A tryptophan on a loop of Protein HRI1, from Sordariomycetes, lay at the heart of this site, touched by all three binding loops (CDRs) of the starting nanobody. The structures and binding effects described here all came from computation, and none was measured.

Target sequence: MGSISIRRYIRWPPGPPQEPTSTIVLTSPARRFVDLRILDPTPAEAAAATVLLPTTRLDWAIAGTSESWTRTTEAGDNSDMFPQPGGTETLEKGRMVNPATGREADYEELWADEEPTAIPLLPGGGNGGGTGGSRCVVLRLDDPGRGARGLVVLLGRYCQGLIRVGEGLGVERWQWREEEGWGAAARIGTVPVPCEQIIGRLSELLEVGKELREGVNVWEVVEHA

Starting nanobody: EVQLVESGGRLVRTGGSLRLSCAASGYISSNAIVGWFRQAPGKEREVVAAIVIGGRYTWYADSVKGRFTISRDNAKNTVYLQMNSLKPEDTAVYYCARTKSIAFLGLGEDEFDYWGQGTQVTVSS

Predicted starting complex, target first:
């Protein structure tokens, strides 16, 4: 019922495992997804103790609405998925072009598979995410007259969103932490993404068709589970 | 500035095969999406396949699933569309197009900023 996938590492045998990014893919039960791949901050950025990062930290952001993207490594699909002992990780093996060399090579990626919980609402207790609570809310912005599109997926203890308005861009990742509650983990770009408002007004958004206004943008709930 | 050039369009018989190429003459980010679109006479242009250049996602329209395969060769800066089991309804001008890097929210034409000139594919009975 939806999925949370977190990349632990990529490895180019015989080389060691690496993880130069924070990569989290949220996929709703209806297969709407936000895949954010954020490069690790530079030492200066990390020292600044801010969640706001320059666009050069965005390796990739993709969101799909109503569309079925197939995960594959290349034409002819030469990757295999290996569930790992313990049932919470999947090892992907295949071949693809290594961006560092420009040449096709064997690779391995390890993915952590997290089961979505109910969406938590209070810090330090786990009580807001109790059994039977909502697990997923998805909001969409679609305003073609302004060239504006967006998607936000709130799933379990994660919220990720992506917006474009013309050439403008916004990306946000929010995470629940047991001791602190919800907090921003990353912000990139200048166009607001309403993750904080969605989290803070969640009780008003638990029905498809509900709306959230952020400035001139009207976001609609397109999925609730 | 990126220029996209399609090649490989020609006349083929029903049931035949054809490979289209989309060569780029400038930098393509690993997070770009390249899509193949087609426009049949009197019809609107439609996306048939798409691939994320540096990534693990492909997409196919239902009308071409199982028959068409999109692939890339990043060393040659080229995206391919392999078309098998061709049908007369596949007759169209085929365009490759690319999004701007970083963020992609769908496969409508308005997500694609760079377009090739098109290559004609004609499938005869």

Residues are numbered sequentially along each chain, without an antibody scheme. The tryptophan was target W69, and a second one, W60, met CDR1 and CDR2. CDR3 paired its backbone with the target strand holding A61 and A63. Each mutant made one substitution in the working design, the best nanobody up to that point.

R56S replaced a CDR2 arginine that formed a salt bridge with target E109 but also lay near target R7, R37 and R71. Computed binding stayed about level. The serine kept a backbone hydrogen bond to target T72 and nestled against that residue. Losing the attraction and the repulsion together may have cancelled out, and R56 stayed.

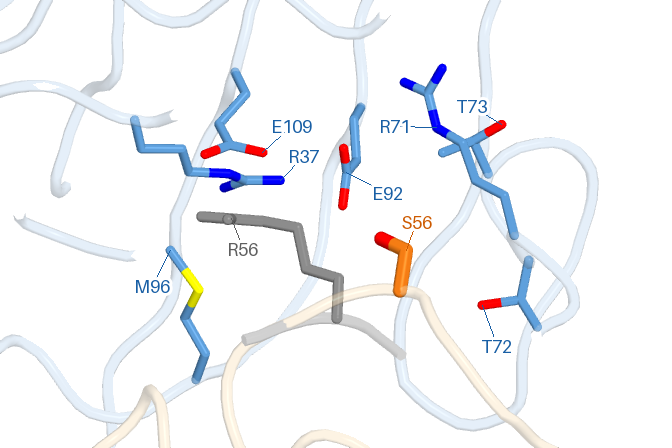
R56S near target R37, R71, T72 and E109, with the old side chain gray, the new one orange and target residues blue. Each close-up shows one of several predicted models, with close polar atoms joined by dashes; the text counts only contacts that most of the models share.

G54R put a long side chain on a CDR2 glycine that had no consistent contact with the target. The mutant scored about the same as the working design and was set aside. The arginine formed a salt bridge with target D59, but the nanobody also shifted, which perhaps offset any benefit.

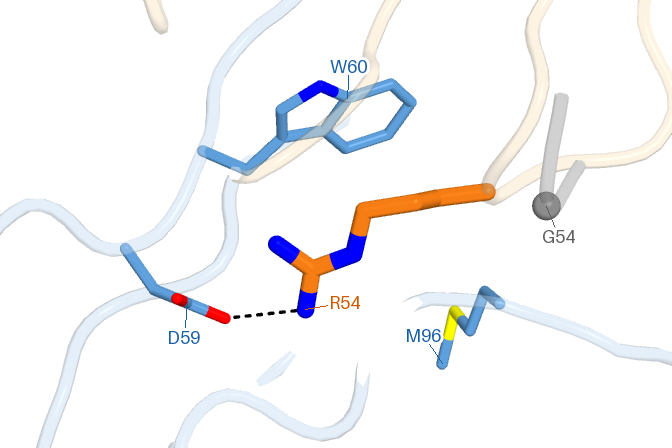
G54R with target D59, W60 and M96, the old binder overlaid on the new pose.

Next door, G55N changed a glycine that only grazed target T72. Predicted binding hardly moved. The asparagine rested against target W60, and binder R56 gained a hydrogen bond to target Y107, apparently to little effect. The glycine remained.

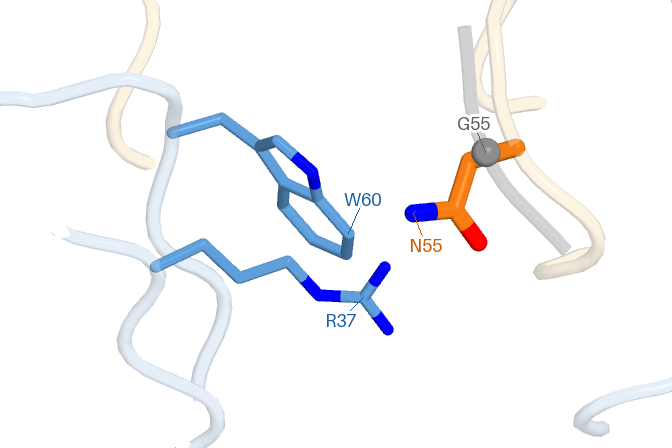
G55N beside target R37 and W60.

In CDR3, G108R replaced a glycine with no regular partner on the target. Computed binding went up, and this became the working design. The arginine made a salt bridge with target D142 and lay against target R149. The new ion pair and packing probably outweighed the cost of bringing two positive charges together.

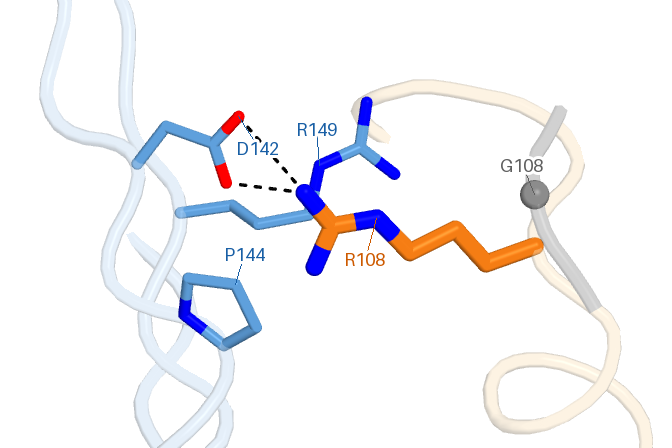
G108R with target D142, P144 and R149.

N31Y altered a CDR1 asparagine that touched target W60 and hydrogen-bonded to the backbone of target D59. The modelled interface deteriorated. Tyrosine still reached W60, but the hydrogen bond disappeared, as did the contact between binder I102 and target L58. A small polar side chain seemed to suit this exposed backbone better than a ring.

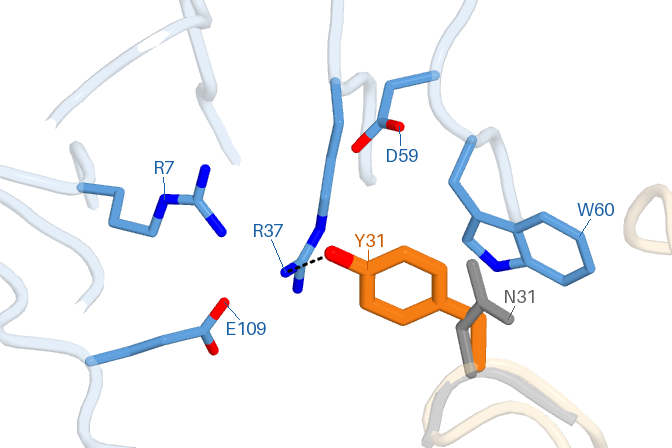
N31Y near target R37, D59 and W60, the old binder overlaid on the new pose.

I33L exchanged one isomer for another at a CDR1 position resting on target W69. This mutant was predicted to bind more tightly and was carried forward. Leucine touched the same tryptophan, while target W60 gained a contact with binder I102 and lost one with binder V52. The contacts offered no clear explanation, though moving the side-chain branch may have eased the fit.

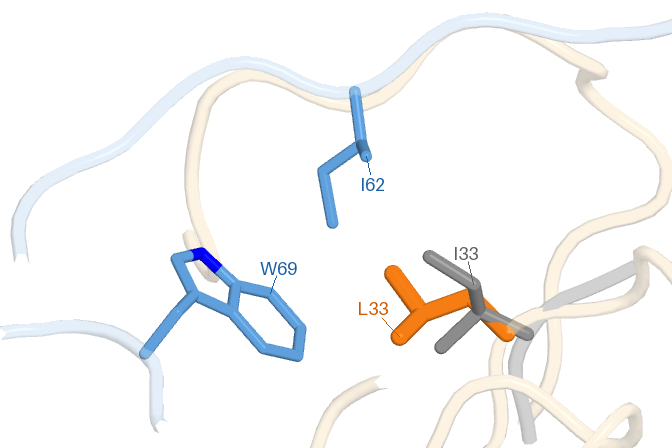
I33L next to target I62 and W69.

S101L replaced a CDR3 serine that hydrogen-bonded to target R164. It scored below the working design. Leucine only brushed target T55, L58 and A61, and binder I102 came away from target W60. The substitution appeared to trade a useful polar contact for very little hydrophobic burial.

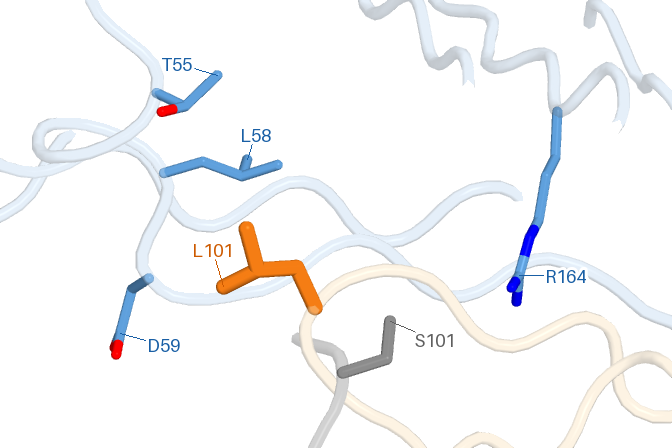
S101L among target T55, L58, D59 and R164.

Y57N shortened a CDR2 tyrosine that hydrogen-bonded to target D35 and sat among target F33, W60, I62, W69 and R71. Computed binding went down sharply. Of those partners, asparagine kept only W69, and the nanobody moved on the surface. It was probably too short either to fill the space between the tryptophans or to reach D35.

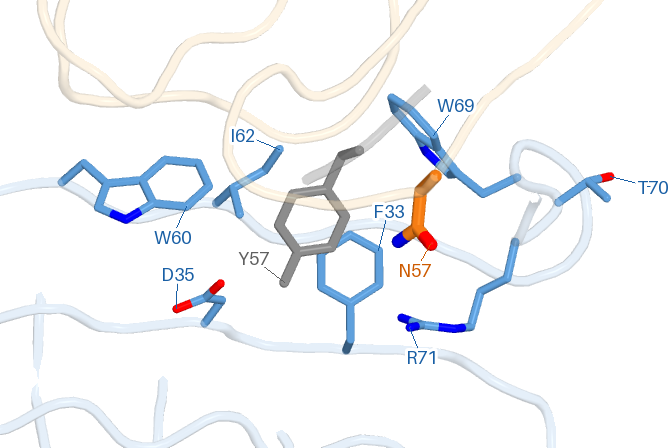
Y57N with target F33, D35, W60, I62, W69 and R71.

I102V trimmed a CDR3 isoleucine that leaned on target L58 and W60 and paired its backbone with target A61. There was no appreciable change in predicted binding. Valine preserved all these contacts, suggesting that the extra carbon mattered little. The working design kept its isoleucine.

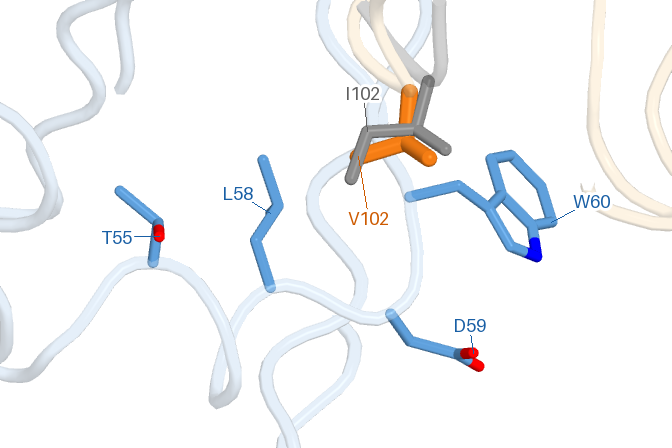
I102V beside target T55, L58, D59 and W60.

Y27F took the hydroxyl off a CDR1 tyrosine that skimmed target V97 and G102. The two versions scored about alike, so tyrosine stayed. Phenylalanine found no lasting contact, consistent with a position on the fringe of the interface.

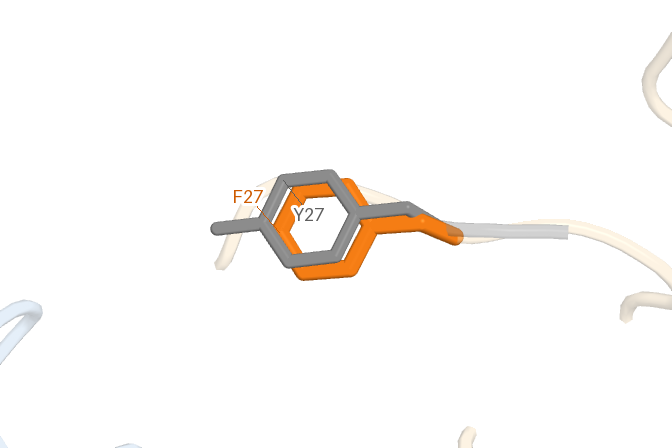
Y27F, the old binder overlaid on the new pose, with no target residue near enough to draw.

Y57E returned to the tyrosine lodged between target W60 and W69 and bonded to target D35. The mutant was predicted to bind far more weakly. Glutamate made a salt bridge with target R71, but the ring's packing and the hydrogen bond were gone, the binder shifted, and its R56 lost the bridge to target E109. As with asparagine, a smaller polar residue seemed unable to stand in for the aromatic ring.

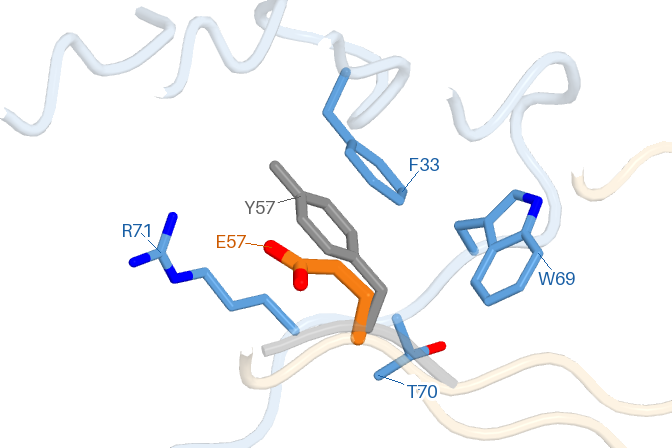
Y57E near target F33, W69 and R71, the old binder overlaid on the new pose.

I53P changed a CDR2 isoleucine that had no stable hold on the target. The modelled interface improved, and proline joined the working design. Both the proline and neighbouring binder V52 now met target W60, and binder N31 added a hydrogen bond to target D59, although binder Y57 lost touch with target I62. Proline restricts the backbone and may have held the loop in a shape that suited W60.

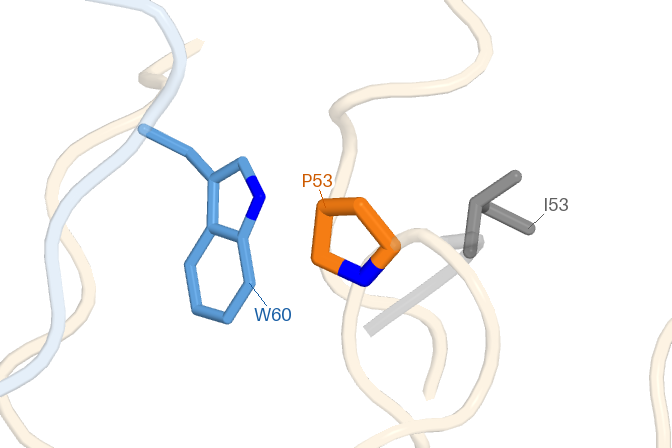
I53P with target W60, the old binder overlaid on the new pose.

I102K introduced a charge where the CDR3 isoleucine lay against target L58 and W60. Computed binding held steady, and the substitution was not kept. Lysine maintained that packing and the backbone bond to target A61, while adding hydrogen bonds to the backbone of target T55 and L58. Its hydrocarbon stem presumably did the same job as isoleucine or valine.

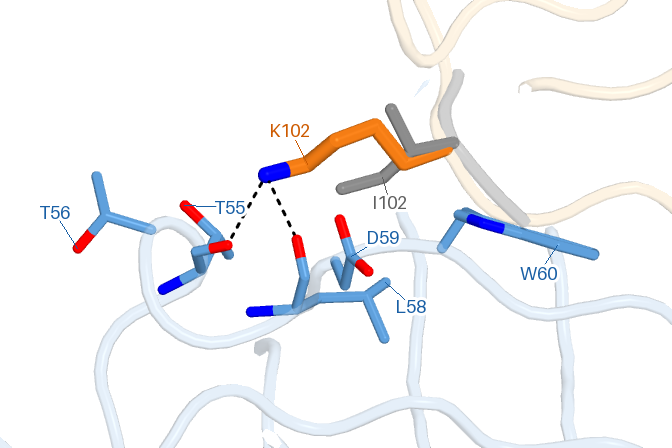
I102K alongside target T55, L58 and W60.

A103T enlarged a CDR3 alanine tucked against target R164. This mutant scored far below the working design. Threonine made only glancing contact with target A61 and L162, the nanobody changed position, and its N31 lost the hydrogen bonds to target D59. There was probably too little room for a branched side chain beside the paired backbone.

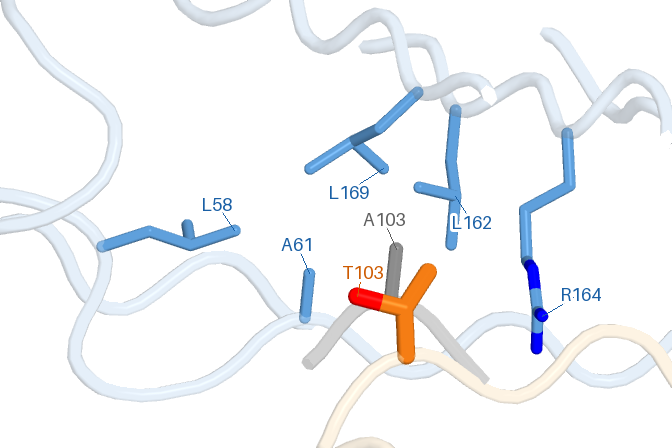
A103T among target L58, A61, L162, R164 and L169.

G106E placed an acid at a CDR3 glycine that lightly touched target R149. Computed binding went down. The glutamate ended up near target D142, making repulsion between the negative charges a likely cause, though losing glycine's flexibility could also have contributed.

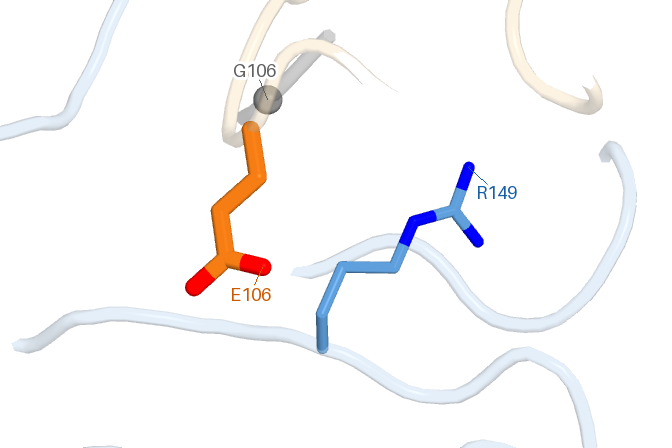
G106E beside target R149.

A103Y put an aromatic ring in place of the alanine next to target R164. The modelled interface deteriorated severely. Tyrosine reached target L58 and L169, and its backbone hydrogen-bonded to R164, but the binder was displaced. Its N31 lost the bonds to target D59, and its L33 left target W69. Together with threonine, this suggested that extra bulk here came at the expense of contacts elsewhere.

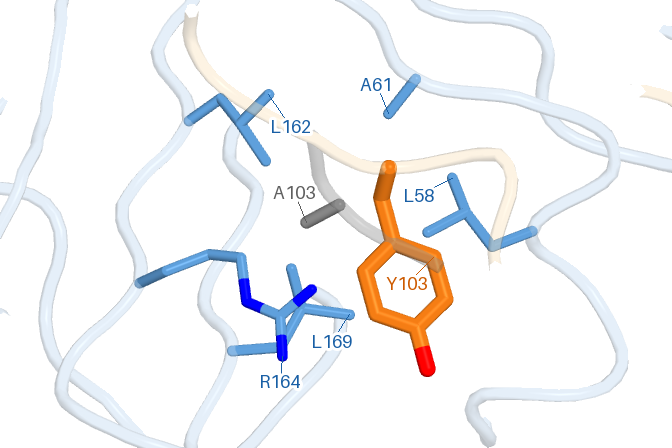
A103Y with target L58, A61, L162, R164 and L169.

The best design overall was I33L/I53P/G108R. It was predicted to bind far more tightly than the starting nanobody, and its interface was modelled with confidence.

Final sequence: EVQLVESGGRLVRTGGSLRLSCAASGYISSNALVGWFRQAPGKEREVVAAIVPGGRYTWYADSVKGRFTISRDNAKNTVYLQMNSLKPEDTAVYYCARTKSIAFLGLREDEFDYWGQGTQVTVSS

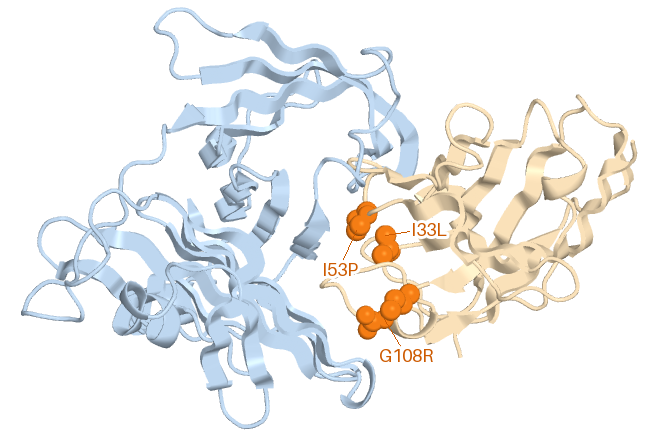
The final complex, with the target pale blue, the binder pale orange and the side chains that differ from the start as orange spheres.

For this target, the predictions favored a binder that fitted closely around W60 and W69. On the nanobody, that meant tyrosine at 57, touching both rings and bonding to target D35, with leucine at 33 against W69 and proline at 53 against W60. In CDR3, they favored a small alanine at 103, between the residues whose backbones paired with the target strand. Polar contacts counted in particular places: binder N31 with target D59, binder S101 with target R164, and binder R108 with target D142.

Binder position 102 accepted any of the tested side chains, all able to lie against target L58 and W60, while binder positions 27, 54, 55 and 56 each tolerated the one substitution tried. The changes to avoid, by these predictions, were a smaller polar residue at 57, added bulk at 103, a large hydrophobic replacement at 31 or 101, and an acid at 106 near target D142.